# A Minibinder Against a Beta/Gamma Crystallin Domain

The surface covered by the binder combined exposed aromatic and aliphatic side chains with scattered charges and a loop offering free backbone groups for hydrogen bonding. It belonged to a Streptomyces killer toxin-like beta/gamma crystallin domain-containing protein from an unclassified Amycolatopsis. All structures and outcomes described here were predicted by computation, not measured.

Target sequence: MSIVIPVGVAEATDIVPCAGRDDFLNITVHPINDSSYEQCFANAGVHSVYNKWGNGGAMWLDKFWTGNNRVQWYGDGRWQPENPVDKWVLFSFPGHPGGVRIEQIRIL

Starting binder, 80 residues: LSEELKKLLQEIIERAKNGDFDYYEYFIKKLEEMLKKVDKNSPLAKIIRRALYFFKNNPGPEPKYAIAAMKYYLKAVEEI

In silico complex, binder last:
Amino acid sequence: MSIVIPVGVAEATDIVPCAGRDDFLNITVHPINDSSYEQCFANAGVHSVYNKWGNGGAMWLDKFWTGNNRVQWYGDGRWQPENPVDKWVLFSFPGHPGGVRIEQIRIL
Amino acid sequence: LSEELKKLLQEIIERAKNGDFDYYEYFIKKLEEMLKKVDKNSPLAKIIRRALYFFKNNPGPEPKYAIAAMKYYLKAVEEI
């Protein structure tokens, strides 16, 4: 029996159900010209941010709630902010109504 | 002064549970007034600044985020 691992399923193992938890990292993201949605993460490390409805394409970060985590995001060629965002913070981008580019998010 | 901050954080939580967000500018004003009264290096000042950051950078926040943030800041006050 051949085991075929669908693209995106292995990448989705880093994402956890938000489930009303306020201690998870909760990012609000959208693909270009599409609706925003939430994704949650619970584990330390680097997590890829990708379109849950498909493969590839640029993703935009609207805001994130750090929960019980210290957080950085990778976009525009760098990890930011230099000093990680502390636990229990809602971090937003009021100067960027369309969000900022994101490829990865890190829980420290 | 810590009791005053506890009561304010509790009020914010209750208003957020009831969907009453039209008053977040009032909360900013109250927090700024309290910050003037405390030692800038105190644990209480640190918590006030975190609550101020929340509201200044997130006008009209979704209730779940306001409830979560103020709950954890209230816990921090209680641990002083």
């Amino acid at each position: 029996m051949s085991i075929v691992i669908p693209v995106g399923v292995a990448e989705a193992t880093d994402i956890v159900p938000c489930a009303g938890r306020d201690d998870f990292l909760n990012i609000t993201v959208h693909p270009i010209n599409d609706s925003s949605y939430e994704q949650c993460f619970a584990n330390a490390g680097v997590h890829s941010v990708y379109n849950k409805w498909g493969n590839g394409g640029a993703m935009w970060l609207d805001k994130f709630w750090t929960g019980n985590n210290r957080v950085q995001w990778y976009g525009d060629g760098r990890w930011q902010p230099e000093n990680p965002v502390d636990k229990w913070v809602l971090f937003s981008f009021p100067g960027h109504p369309g969000g900022v580019r994101i490829e990865q998010i890190r829980i420290l | 002064l810590s009791e005053e901050l506890k009561k304010l954080l509790q009020e914010i939580i209750e208003r957020a549970k009831n969907g009453d967000f039209d008053y977040y500018e009032y909360f900013i004003k109250k927090l700024e007034e309290m910050l003037k009264k405390v030692d800038k290096n105190s644990p209480l000042a640190k918590i006030i600044r975190r609550a101020l950051y929340f509201f200044k950078n997130n006008p009209g926040p979704e209730p779940k985020y306001a409830i979560a943030a103020m709950k954890y800041y209230l816990k921090a006050v209680e641990e002083i």

The binder's third helix and the following loop lay along the target loop from Lys87 to Ser92. Its fourth helix covered target Trp65 and Trp88 and reached Asp22 and Glu38. Each candidate was compared with the parent sequence, the best design up to that point.

## The hydrophobic patch and its charged rim

The first candidate, p.Phe54Met with p.Lys64Glu, was expected to lower affinity sharply. Binder Phe54 had rested on target Leu90, and Lys64 had formed a salt bridge with target Glu38. No reliable complex emerged, plausibly because the charge reversal set one carboxylate against another.

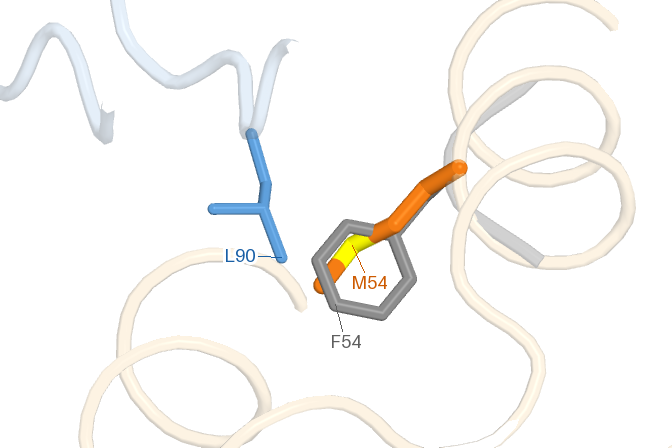
The p.Phe54Met edit, overlaid on the parent's pose beside target Leu90, with the old side chain gray, the new one orange and target residues blue. These views use one predicted model apiece and draw its polar contacts as dashes; the description keeps to bonds found in a majority of the models.

For p.Asn58Leu with p.Tyr65Lys, predicted binding was far down. Binder Asn58 had hydrogen-bonded to target Ser92 and the Leu90 backbone, which leucine's side chain cannot do. Lysine also put a charge where an aromatic ring had covered target Trp65 and Leu90. Either could explain why the binder found no convincing placement.

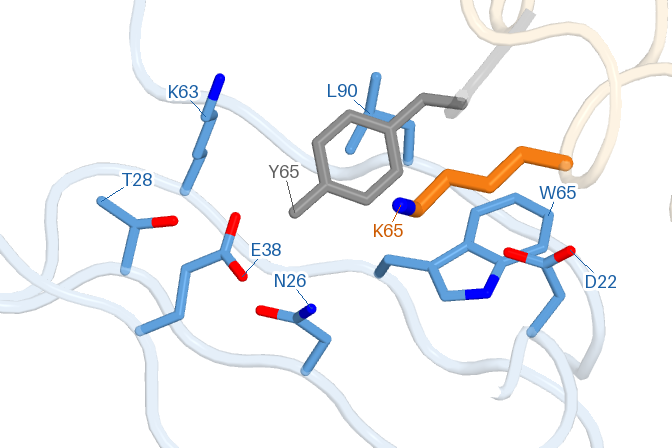
The p.Tyr65Lys edit near target Lys63, Trp65 and Leu90.

Combining p.Arg50Phe and p.Ala68Lys greatly lowered modelled affinity. Binder Arg50 had donated a hydrogen bond to the backbone of target Lys87, while Ala68 sat against target Asp22 and Trp65. The binding mode became uncertain, and a long lysine may not have fitted the alanine's space.

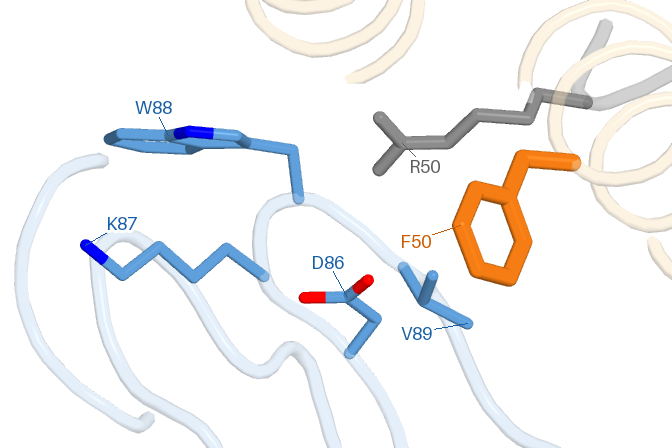
The p.Arg50Phe edit beside target Asp86 to Val89.

One would expect the next candidate, p.Arg50Leu with p.Lys71Ile, to bind much more weakly than its parent. Leu50 touched target Asp86 instead of bonding to the Lys87 backbone. Ile71 made no lasting contact where lysine had paired with target Asp22, so the hydrophobic replacements offered little in return for the polar interactions.

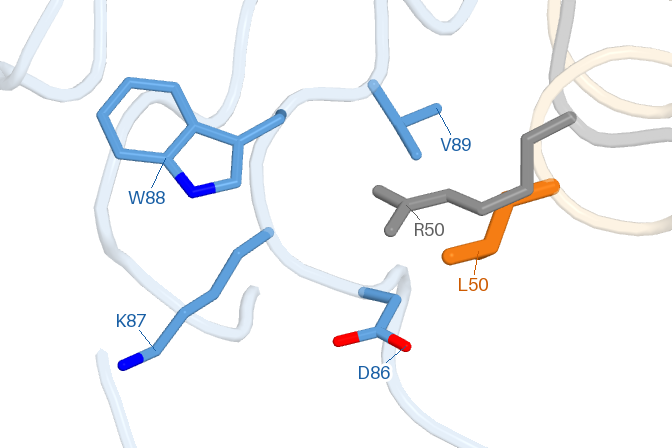
The p.Arg50Leu edit with target Asp86, Lys87, Trp88 and Val89.

## The two tryptophans and the adjoining loop

The binder carrying p.Tyr53Leu and p.Ala69Ser fell far short of the parent in predicted binding. Its Tyr53 had lain against target Val89, and Ala69 against target Trp65. With no dependable model of the new complex, one could only suspect that a hydroxyl was poorly accommodated against the indole ring.

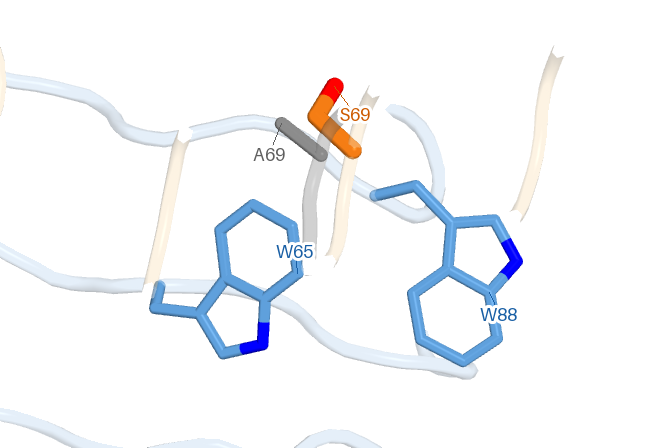
The p.Ala69Ser edit near target Trp65 and Trp88.

Introducing p.Arg50Tyr and p.Tyr72Val gave much looser computed binding. The pair removed the arginine that bonded to target Lys87 and shortened the side chain leaning on target Trp88. No pose was well supported. Valine has less reach than tyrosine and is less suited to a helix, and either may have mattered.

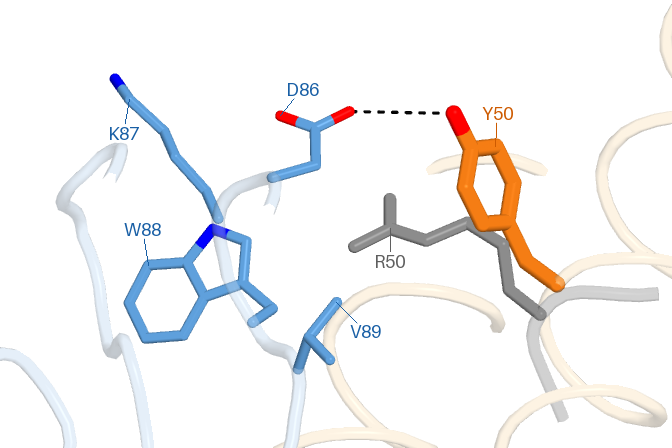
The p.Arg50Tyr edit alongside target Asp86 to Val89.

Together, p.Asn58Ile and p.Tyr65Gln were expected to cut affinity severely. The binder again gave up both the asparagine's hydrogen bonds to the target loop and the ring over target Trp65 and Leu90, and could not be placed reliably. Glutamine is neutral, so the charge of the earlier lysine could not account for both results.

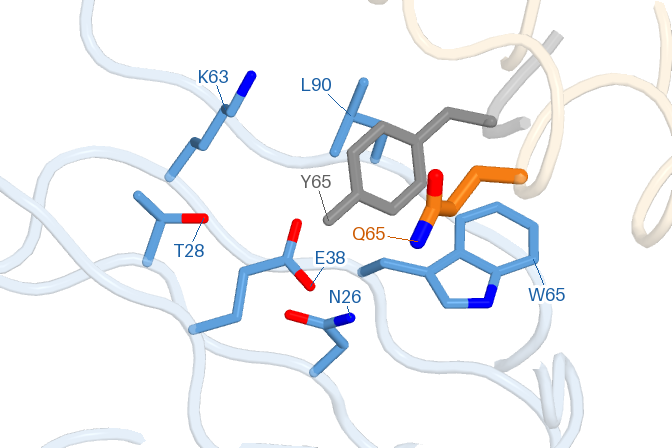
The p.Tyr65Gln edit among target Asn26, Lys63, Trp65 and Leu90.

With p.Phe54Met and p.Lys71Ala, predicted binding was down. Methionine kept the contact with target Leu90, but alanine could not bridge to target Asp22. Binder Arg50 also lost its bond to target Lys87, and binder Glu62 no longer sat near target Glu38. The surviving Met54 contact suggested that the first candidate's larger loss owed much to the charge reversal.

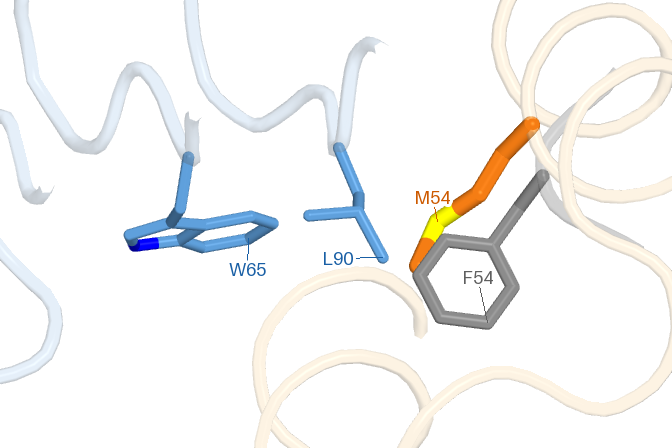
The p.Phe54Met edit with target Trp65 and Leu90.

The pairing of p.Tyr53Leu and p.Tyr72Phe left modelled affinity about unchanged, and the parent was kept. Leu53 lost touch with target Val89, and binder Tyr73 lost its bond to the target Trp88 backbone, but Phe72 still lay against Trp88. The Val89 contact and the hydroxyl at binder position 72 thus seemed dispensable, pointing to p.Ala69Ser as the likelier liability in the earlier pair.

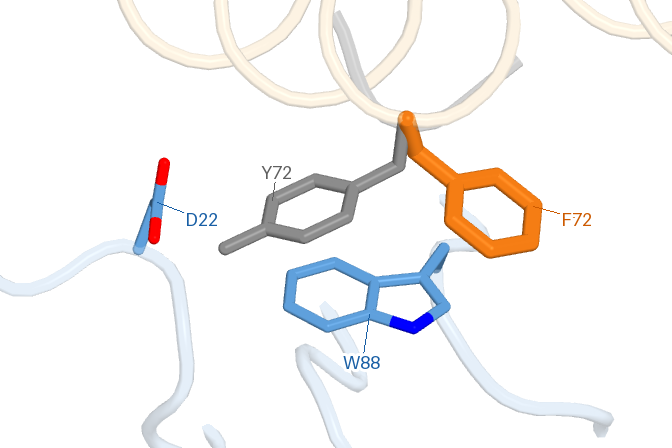
The p.Tyr72Phe edit near target Asp22 and Trp88.

## The binder's loop and flanking helices

One would expect p.Arg50Trp with p.Glu62Ala to make the binder hold the target far more weakly. Binder Glu62 had been close to the like-charged target Glu38, but had also formed a salt bridge with target Lys63. Alanine removed repulsion and attraction alike, while tryptophan replaced the arginine bonded to target Lys87. The complex was too uncertain to separate these effects.

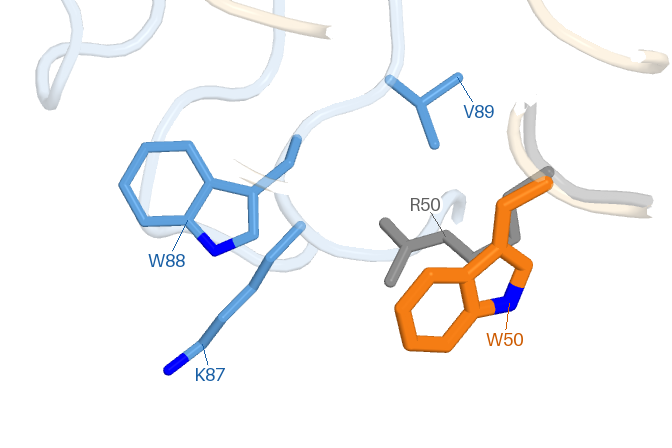
The p.Arg50Trp edit, overlaid on the parent's pose beside target Lys87, Trp88 and Val89.

A binder bearing p.Tyr65Val and p.Tyr72Val greatly underperformed the parent in the prediction. The edits removed the rings covering target Trp65, Leu90 and Trp88, and no trustworthy arrangement remained. Hydrophobicity alone appeared insufficient, perhaps because valine was too short to cover these broad side chains.

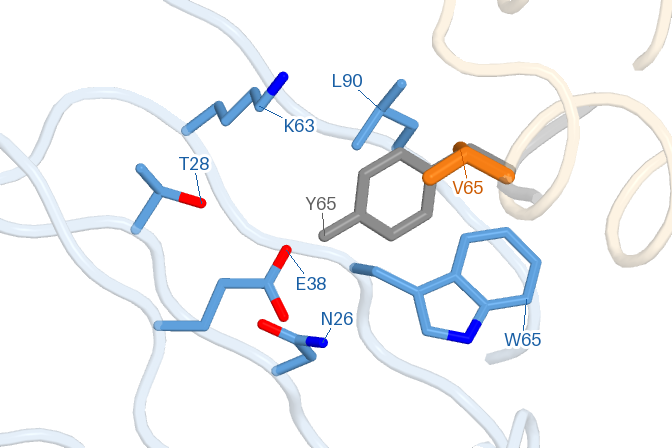
The p.Tyr65Val edit, overlaid on the parent's pose near target Trp65 and Leu90.

Introducing p.Arg50Leu and p.Lys71Arg led to far looser predicted binding, without a settled pose. Leucine again lacked a side-chain donor for target Lys87. Arginine preserved the charge that had faced target Asp22, but that did not rescue the pair, and the contacts could not show which edit was responsible.

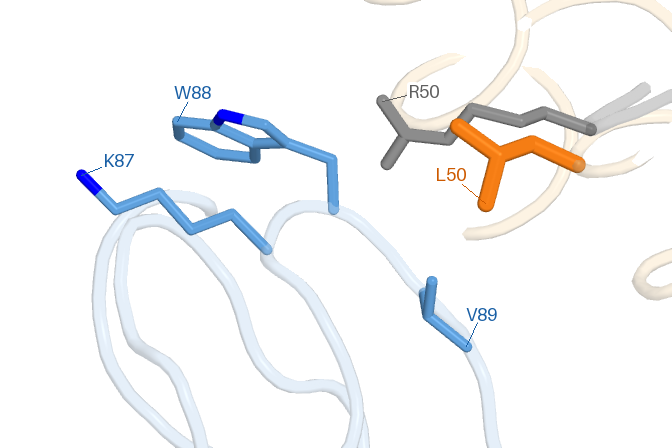
The p.Arg50Leu edit near target Lys87, Trp88 and Val89.

The edits p.Tyr65Phe and p.Tyr73Arg were expected to raise affinity, and this candidate became the parent sequence. Phe65 retained target Trp65 and Leu90 and also met target Asn26 and Lys63. Arg73 preserved the hydrogen bond to the target Trp88 backbone, although binder Asn58 lost its bond to the Leu90 backbone. A ring without a hydroxyl may have seated more closely, but neither edit was tested alone.

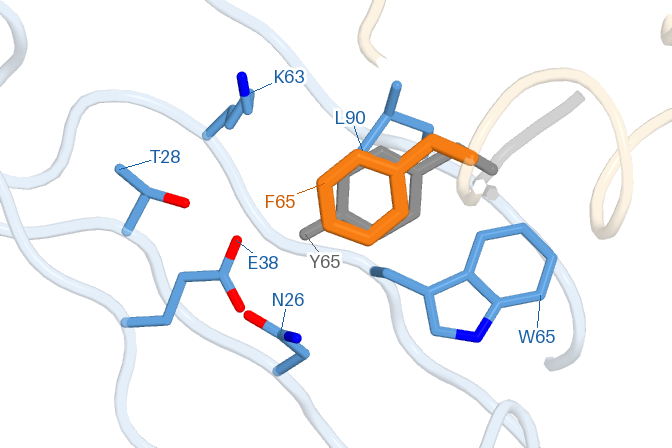
The p.Tyr65Phe edit among target Asn26, Lys63, Trp65 and Leu90.

For p.Asn57Lys with p.Pro61Phe, predicted binding was down relative to this new parent. Binder position 57 still bonded to target Ser92 through its backbone, and neither residue at position 61 engaged the target consistently. The contacts did not explain the decline, though removing proline may have loosened the binder's loop.

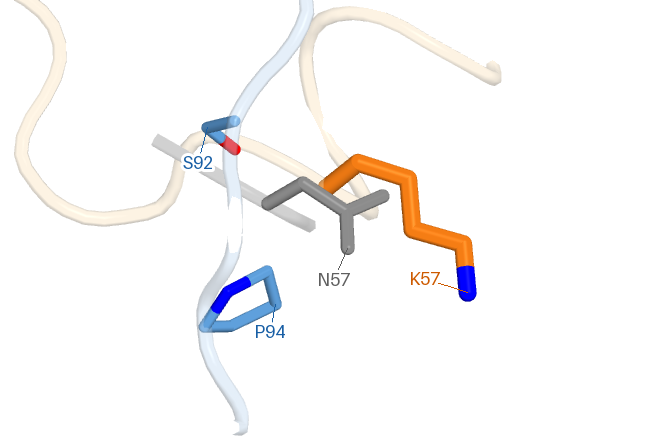
The p.Asn57Lys edit beside target Ser92 and Pro94.

Combining p.Lys64Arg and p.Lys71Met sharply lowered computed affinity and left the binder's position unresolved. The two lysines had paired with target Glu38 and Asp22, respectively. Methionine could not form a salt bridge, and arginine, although positive, may not have reproduced lysine's geometry.

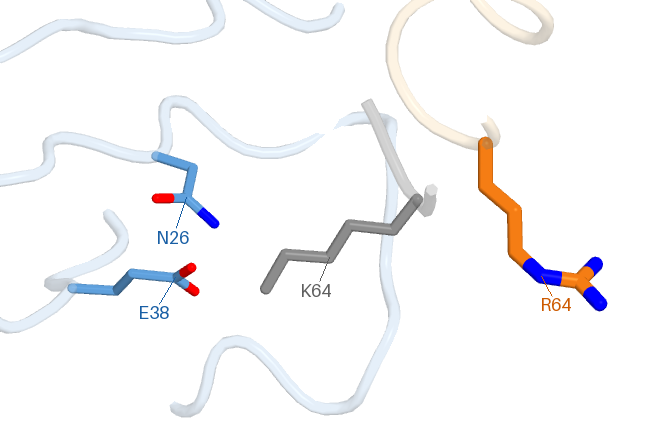
The p.Lys64Arg edit, overlaid on the parent's pose near target Asn26 and Glu38.

One would expect the p.Arg50Asp and p.Gly60Glu variant to bind more tightly than its parent, and both edits were carried forward. In that parent, Arg50 had lain against target Asp86 and formed a salt bridge with it. Neither Asp50 nor Glu60 made a persistent target contact, so the contacts did not account for the gain. The result did suggest that arginine was not essential at binder position 50.

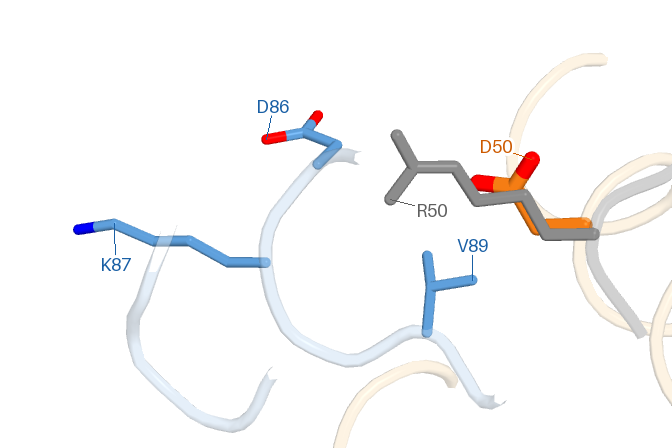
The p.Arg50Asp edit near target Asp86, Lys87 and Val89.

## The interface as a whole

The best design carried p.Arg50Asp, p.Gly60Glu, p.Tyr65Phe and p.Tyr73Arg. It was predicted to bind far better than the starting binder, with a confidently modelled interface.

Final sequence: LSEELKKLLQEIIERAKNGDFDYYEYFIKKLEEMLKKVDKNSPLAKIIRDALYFFKNNPEPEPKFAIAAMKYRLKAVEEI

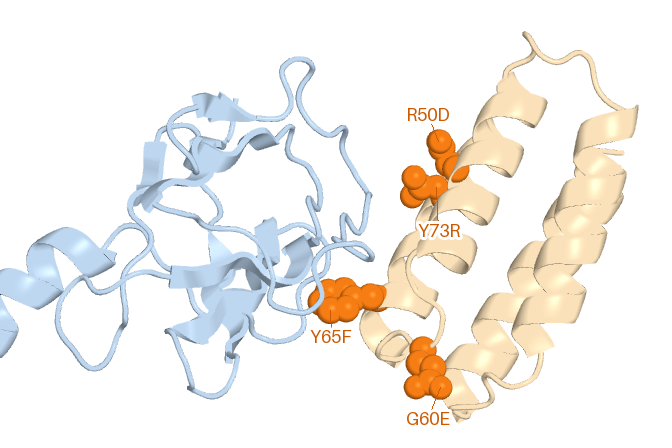
The final complex, with the target pale blue, the binder pale orange and the side chains that differ from the start as orange spheres.

Because every candidate carried paired edits, the preferences at individual positions remained inferences. The predictions favored aromatic side chains at binder positions 65 and 72, covering target Trp65, Leu90 and Trp88. Phenylalanine served at 65, and either phenylalanine or tyrosine at 72, where the final tyrosine also hydrogen-bonded to target Asp22. Small alanines at 68 and 69 lay against target Trp65, and Phe54 rested on target Leu90.

Around this core, the predictions favored lysines at binder positions 64 and 71, opposite target Glu38 and Asp22. Along the target loop, they favored Asn58 and the backbone of residue 57 bonding to Ser92, and a donor such as Arg73 facing the Trp88 backbone. Acidic residues at binder positions 50 and 60 were favored as a pair, without steady contact.

The predictions disfavored candidates that removed either aromatic ring, replaced either lysine, enlarged the alanines, made position 58 hydrophobic, or placed leucine or an aromatic residue at position 50.